Antibody variants against a phosphotransferase system EIIB domain

The target is a phosphotransferase system EIIB component type 2/3 domain-containing protein from Bacillota: MQSKRKILVICALGYATSTMIKKTIEDFLKEKGISGWKVDAVGLNMSEGPVKDAAVIVSSLELNPKDYAVPIVNGISLISGINKEGALKEILELVQKAEAANG

The starting antibody Fv, with its heavy (H:) and light (L:) chains each numbered sequentially, is: VH: EVQLLESGGGLVQPGGSLRLSCAASGFTFSDSDFSWVRQAPGKGLEWVSSINSIDGKTYYADSVKGRFTISRDNSKNTLYLQMNSLRAEDTAVYYCARSSHDEYGPLLGMDVWGQGTTVTVSS VL: QAVLTQPASLSASPGASASLTCTLRSGISVNFNFIYWYQQKPGSPPQYLLRYLTDSNKQQGSGVPSRFSGSKDASANAGILLISGLQSEDEADYYCMIYRGYGRVFGGGTKLTVL

Structure prediction before any mutation:
Amino acid sequence: MQSKRKILVICALGYATSTMIKKTIEDFLKEKGISGWKVDAVGLNMSEGPVKDAAVIVSSLELNPKDYAVPIVNGISLISGINKEGALKEILELVQKAEAANG
Amino acid sequence: EVQLLESGGGLVQPGGSLRLSCAASGFTFSDSDFSWVRQAPGKGLEWVSSINSIDGKTYYADSVKGRFTISRDNSKNTLYLQMNSLRAEDTAVYYCARSSHDEYGPLLGMDVWGQGTTVTVSS
Amino acid sequence: QAVLTQPASLSASPGASASLTCTLRSGISVNFNFIYWYQQKPGSPPQYLLRYLTDSNKQQGSGVPSRFSGSKDASANAGILLISGLQSEDEADYYCMIYRGYGRVFGGGTKLTVL
Repeated sequence: MQSKRKILVICALGYATSTMIKKTIEDFLKEKGISGWKVDAVGLNMSEGPVKDAAVIVSSLELNPKDYAVPIVNGISLISGINKEGALKEILELVQKAEAANG
Repeated sequence: EVQLLESGGGLVQPGGSLRLSCAASGFTFSDSDFSWVRQAPGKGLEWVSSINSIDGKTYYADSVKGRFTISRDNSKNTLYLQMNSLRAEDTAVYYCARSSHDEYGPLLGMDVWGQGTTVTVSS
Repeated sequence: QAVLTQPASLSASPGASASLTCTLRSGISVNFNFIYWYQQKPGSPPQYLLRYLTDSNKQQGSGVPSRFSGSKDASANAGILLISGLQSEDEADYYCMIYRGYGRVFGGGTKLTVL
């Protein structure tokens, strides 16, 4: 099975907030020299299919982790700026873990 | 106090046009999303159209696409619904409704409603 | 096939509880949707009651009594509005709503009679 190199951003409706989070993650990955990852943003009610292809979820919503097969990172921090560096570090660690697992 | 007041309803013949207005007061109009929701006599609620505060994008139910246009004038705190090519099935009470926006999206439902304005489309 | 299905009517006694269901069409999972609830009394506009996604992500409308609460039955693919301690003023039509893409869809409504 090929590596799933997708970060899925989930927000309530996929408005400008999800676009801001997506852009922040894309800029961060570029700054770290990480390529080959797709960042998609979607509203919760359109996320059921897209979650199947994701390696990492970044969410502005409080989601139940039991409903998801992959880690969920708090996306609110990327909007508010409070603990933004911690959220980005968590994303980086998960991306690196996913890359290492697929060798 | 937070209020929405619809106006512009009336009797119109099929094929005619009508413009509804919704005057808002008691809150920051430009920060809110708005919807039109209609209710035919003795029937349930039907969403008609919405307009977003952040990007100004508009959305329509399939039943009204191409015939109805939602717009807003932030300087007048007023929401509009331009209704063209009216049909008998458009007969309803039309409500305007506010959805408050927080930094994480429009998580509040339609939390403030107007009293409605009646549109009757009849020969 | 309707997107949201609600029973047309329900009766319950004062002081009892009423459980109003809102069943989503096959292919639309209740787990991936906020369920919004509205109350409408005759001659009046709808009033927002509450929304429910999970127990940790829910919101009560302003001034809505705590005896109104939301939940879900995942096995039935349904949202639930529970009204406990029924009072005569709870007699009304109740609508559920979900977003569908950027649009909204209402259920057909349940007329609650308090006898």

All structures and binding effects here are model predictions, and experiments might show something different.

1. With H:I54Y + H:P106E + L:Y99H, predicted affinity increases over the starting design. The proline at H:106 rests against target L13 and Y15, whereas glutamate lies against target C11, A12 and T17 and hydrogen-bonds to S60 and the A12 backbone. The other edited positions keep their contacts. Satisfying those polar groups plausibly helps, though the edits are not separated. This variant becomes the parent, the design on which further edits are made.

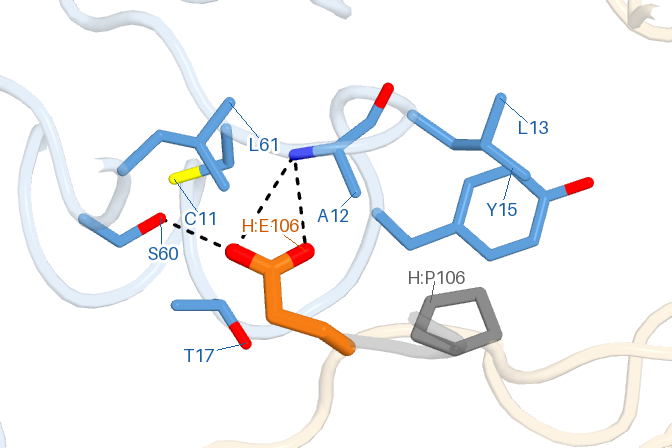
H:P106E, with the old side chain gray, the new one orange and target residues, including A12, T17 and S60, blue. The close-ups each come from a single predicted structure, whose polar contacts are dashed; the description keeps to bonds found in a majority of the models.

2. H:E106L + L:S56H + L:N57W + L:G101N versus the parent: a large predicted binding advantage to the parent, which stays. No reliable bound structure emerges, so we can reason only from the old contacts. Leucine cannot reproduce the side-chain hydrogen bonds of H:E106, and the light-chain edits may disturb those from L:S56 to target E62 and from the L:G101 backbone to target N45.

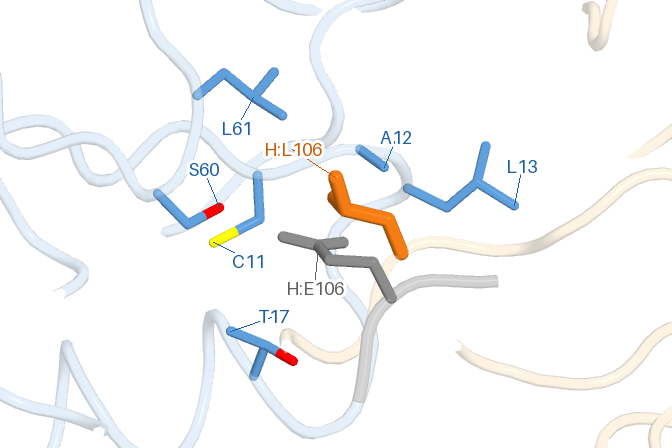
H:E106L laid onto the parent's pose, beside target A12, T17 and S60.

3. Per the modelling, H:Y54I + H:Y104L + L:N31R + L:H99Y appears to compromise binding and is dropped. Tyrosine at H:104 spans target I76 and I79, but leucine reaches only I76. L:G101 also loses its bond to target N45. A new salt bridge from L:R31 to target D67 evidently cannot offset the other changes, which include undoing two edits from step 1.

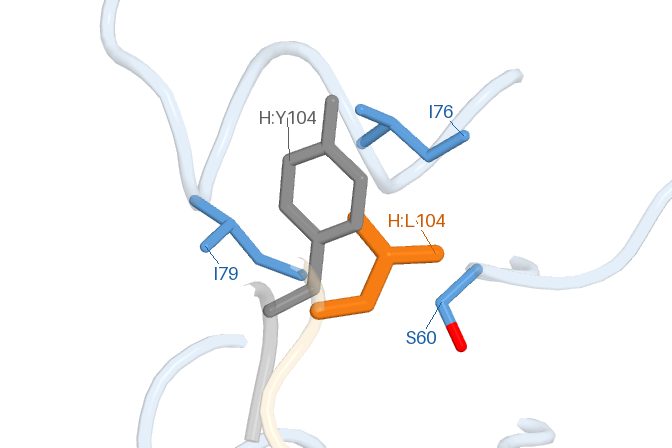
H:Y104L with target S60, I76 and I79.

4. According to the prediction, the H:D33A + H:E106A + L:F32L + L:H99Y variant binds far worse than the parent, and we set it aside. Its placement on the target is uncertain. Alanine removes the carboxylate that bonds to target A12 and S60, and L:F32L removes an aromatic ring from beside target E48 and Y68. Either loss could matter.

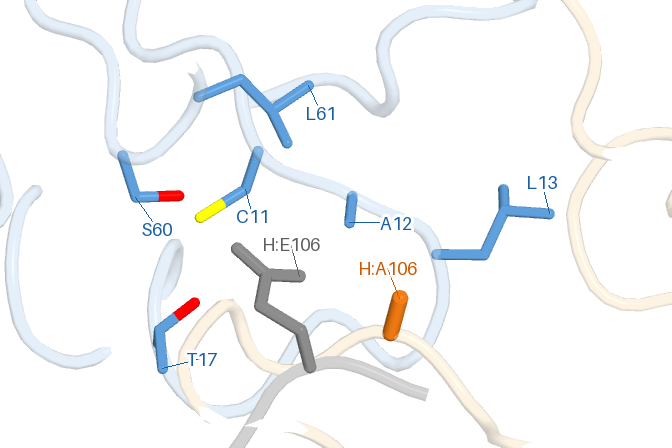
H:E106A among target residues including C11, A12 and S60.

5. With H:E106L + L:F32K + L:L53F + L:G101Y, affinity is expected to fall sharply, so the parent stands. Again there is no dependable complex to inspect. The edits take away the polar group facing target S60, put a charge where L:F32 meets target Y68, and add bulk near target L44 and N45. We cannot apportion the blame.

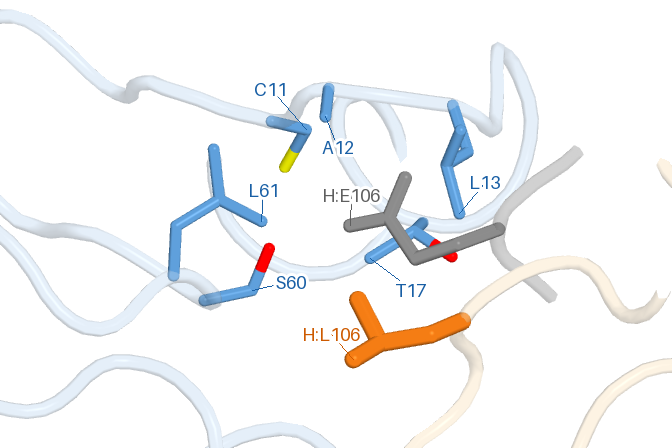
H:E106L near target A12, S60 and L61.

6. H:Y54V + H:H101Y + L:S56K versus the parent: a tie in predicted binding, and the parent is kept. Valine at H:54 only grazes target A16, and the new H:Y101 just brushes target Y15. At L:56, a hydrogen bond to target E62 gives way to simple contact. These positions seem tolerant, although small gains and losses might cancel.

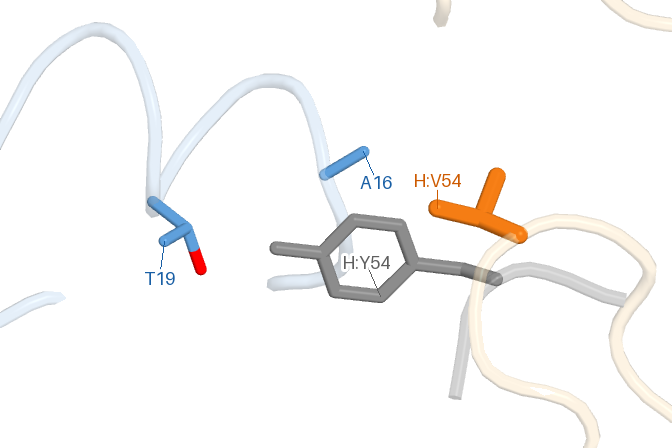
H:Y54V with target A16 and T19.

7. Per the calculation, H:Y54V + H:Y59W + H:Y104M + L:G101M appears to compromise binding severely and is discarded. The model settles on no convincing arrangement. H:Y54V was part of the previous tie, and H:Y59 has no lasting target contact. Suspicion therefore falls mainly on losing the ring over target I76 and I79, or the glycine beside target N45.

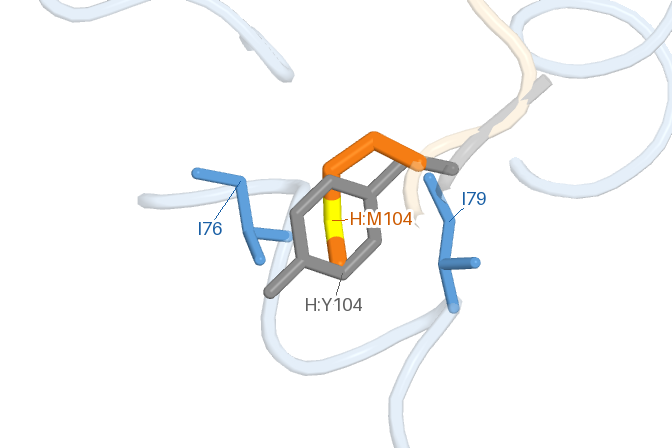
H:Y104M with target I76 and I79.

8. According to the prediction, the L:G101T variant binds far worse than the parent, which we retain. This edit alone is enough to leave the binding geometry unresolved. The glycine bonds to target N45 through its backbone, which threonine could do in principle. But glycine also fits tight spaces and adopts backbone angles that other residues resist, and this loop may depend on either property.

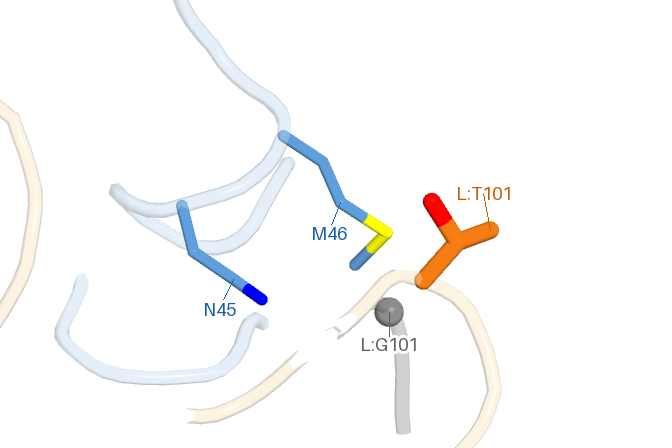
L:G101T laid onto the parent's pose, beside target N45 and M46.

9. With L:L53F + L:G101S + L:Y102F, computed affinity drops steeply, and the parent is unchanged. No trustworthy structure is available. The edits enlarge the side chain on target L44, replace the glycine, and strip the hydroxyl from the ring on target M46. Given step 8, even serine may be unsuitable at L:101, though it is not tested alone.

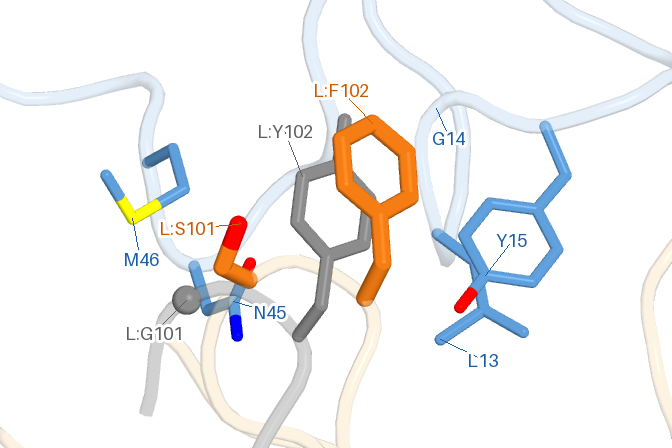
L:Y102F and L:G101S near target L13, Y15, N45 and M46.

10. H:N52V + H:Y104L + L:N31H versus the parent: the modelled binding advantage goes to the parent, which continues. H:52 still meets target Y15, and L:31 still only skims target D67. As in step 3, leucine at H:104 keeps its backbone bond to target T17 but loses target I79, suggesting that the ring's reach across this hydrophobic patch is useful.

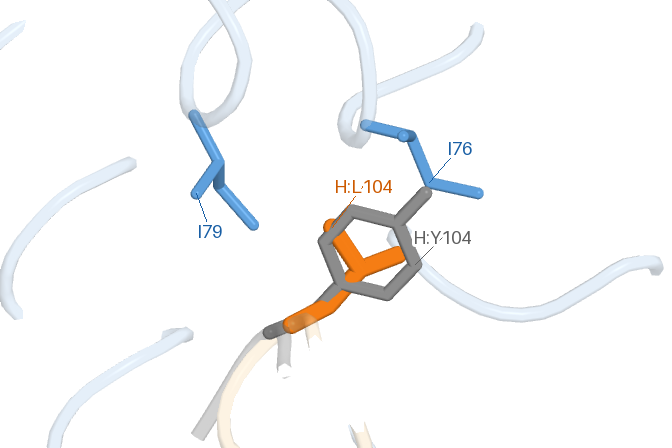
H:Y104L beside target I76 and I79.

11. Per the modelling, L:L53N appears to boost binding, giving us a new parent. Asparagine sits against target L44 just as leucine does, so that contact does not explain the gain. Elsewhere, L:S56 gains a hydrogen bond to the target E62 backbone, L:N57 settles against target L61, and L:Y102 picks up target L13 as H:L107 loses it. The benefit may come from these loop adjustments.

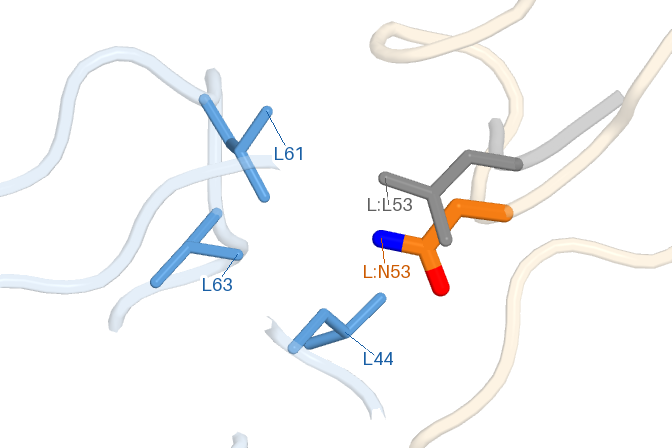
L:L53N with target L44, L61 and L63.

12. According to the prediction, the H:N52F + H:E106N + L:N53L + L:N57E variant binds better than the parent, and it takes over. Asparagine at H:106 preserves the bonds to target A12 and S60, suggesting that this site needs hydrogen bonding more than charge. H:52 trades target Y15 for L13, a hydrophobic partner suited to phenylalanine, and L:E57 adds a bond to the target E62 backbone. The set gains despite restoring leucine at L:53 and losing hydrogen bonds elsewhere to target Y15 and N45, but no single edit can claim the credit.

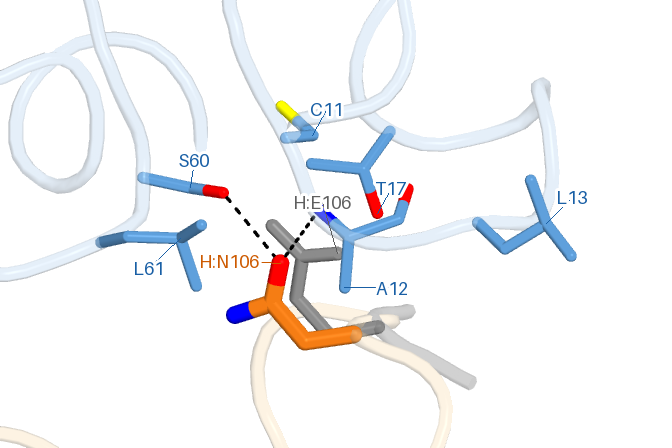
H:E106N among target residues including A12, S60 and L61.

13. With H:Y54D + H:Y104L + H:N106A + L:H99F, affinity is predicted to decrease, so none of these edits carries forward. Aspartate at H:54 lets go of target Y15 and A16, leucine at H:104 again misses target I79, and alanine at H:106 forfeits the bonds to target A12 and S60. L:F99 keeps its backbone bond to target N45, making the heavy-chain losses the likelier cause.

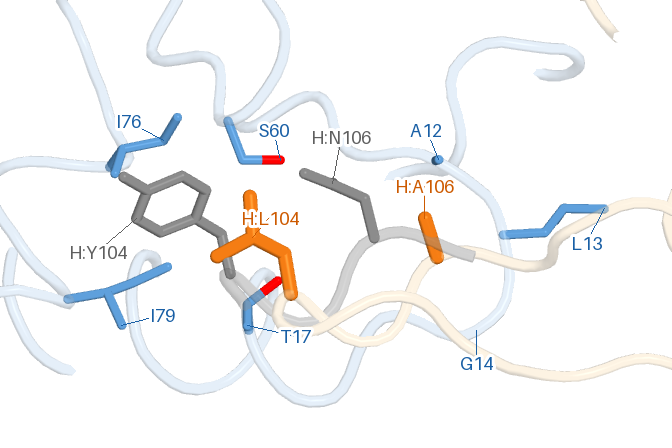
H:Y104L and H:N106A near target A12, S60, I76 and I79.

14. H:L107F + L:L53F + L:G101W versus the parent: a large advantage in computed binding to the parent, which remains. H:107 still touches target L13, L:F53 adds target L63, and L:W101 adds target M46 while keeping its backbone bond to N45. These contacts do not explain the loss. Strain from replacing the glycine would fit this result and the earlier ones at L:101.

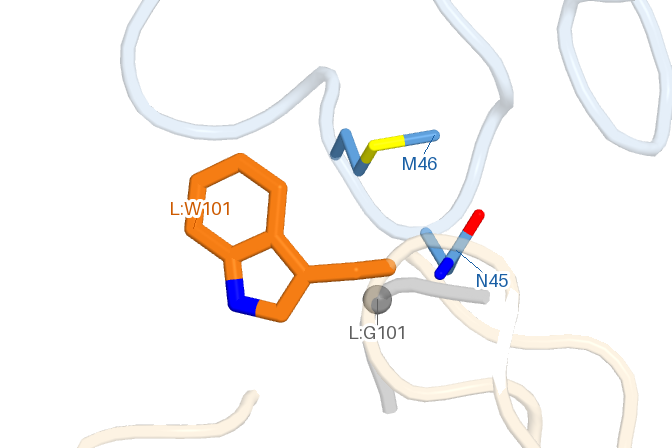
L:G101W with target N45 and M46.

The best design overall comes from step 12 and is predicted to bind far better than the start. It carries H:N52F + H:I54Y + H:P106N + L:N57E + L:Y99H: VH: EVQLLESGGGLVQPGGSLRLSCAASGFTFSDSDFSWVRQAPGKGLEWVSSIFSYDGKTYYADSVKGRFTISRDNSKNTLYLQMNSLRAEDTAVYYCARSSHDEYGNLLGMDVWGQGTTVTVSS VL: QAVLTQPASLSASPGASASLTCTLRSGISVNFNFIYWYQQKPGSPPQYLLRYLTDSEKQQGSGVPSRFSGSKDASANAGILLISGLQSEDEADYYCMIHRGYGRVFGGGTKLTVL

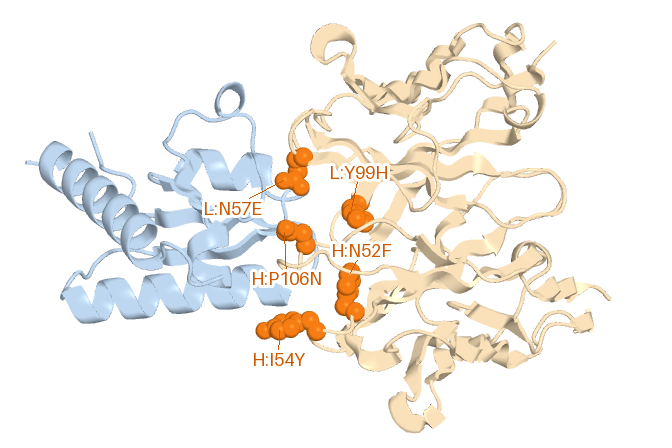
The final complex, with the target pale blue, the binder pale orange and side chains that differ from the start as orange spheres.

So what does this target want? On the heavy chain, the predictions favor a hydrogen-bonding side chain at H:106, asparagine or glutamate, facing target S60 and the A12 backbone. They favor tyrosine at H:104 to cover target I76 and I79, while the backbones of H:104 and H:105 bond to target T17. Both preferences are inferred from combined edits.

On the light chain, the clearest preference is glycine at L:101, beside target N45. Around these anchors, the best design uses mostly aromatic and hydrophobic side chains: H:F52, H:L107 and L:Y102 on target L13, L:F34 on target L44 and L61, and L:F32 on target E48 and Y68. L:53 accepts leucine or asparagine, with asparagine ahead in the only direct comparison.

The predictions argue against nonpolar residues at H:106, against giving up the ring at H:104 and, above all, against replacing L:G101, even with a residue that touches more of the target.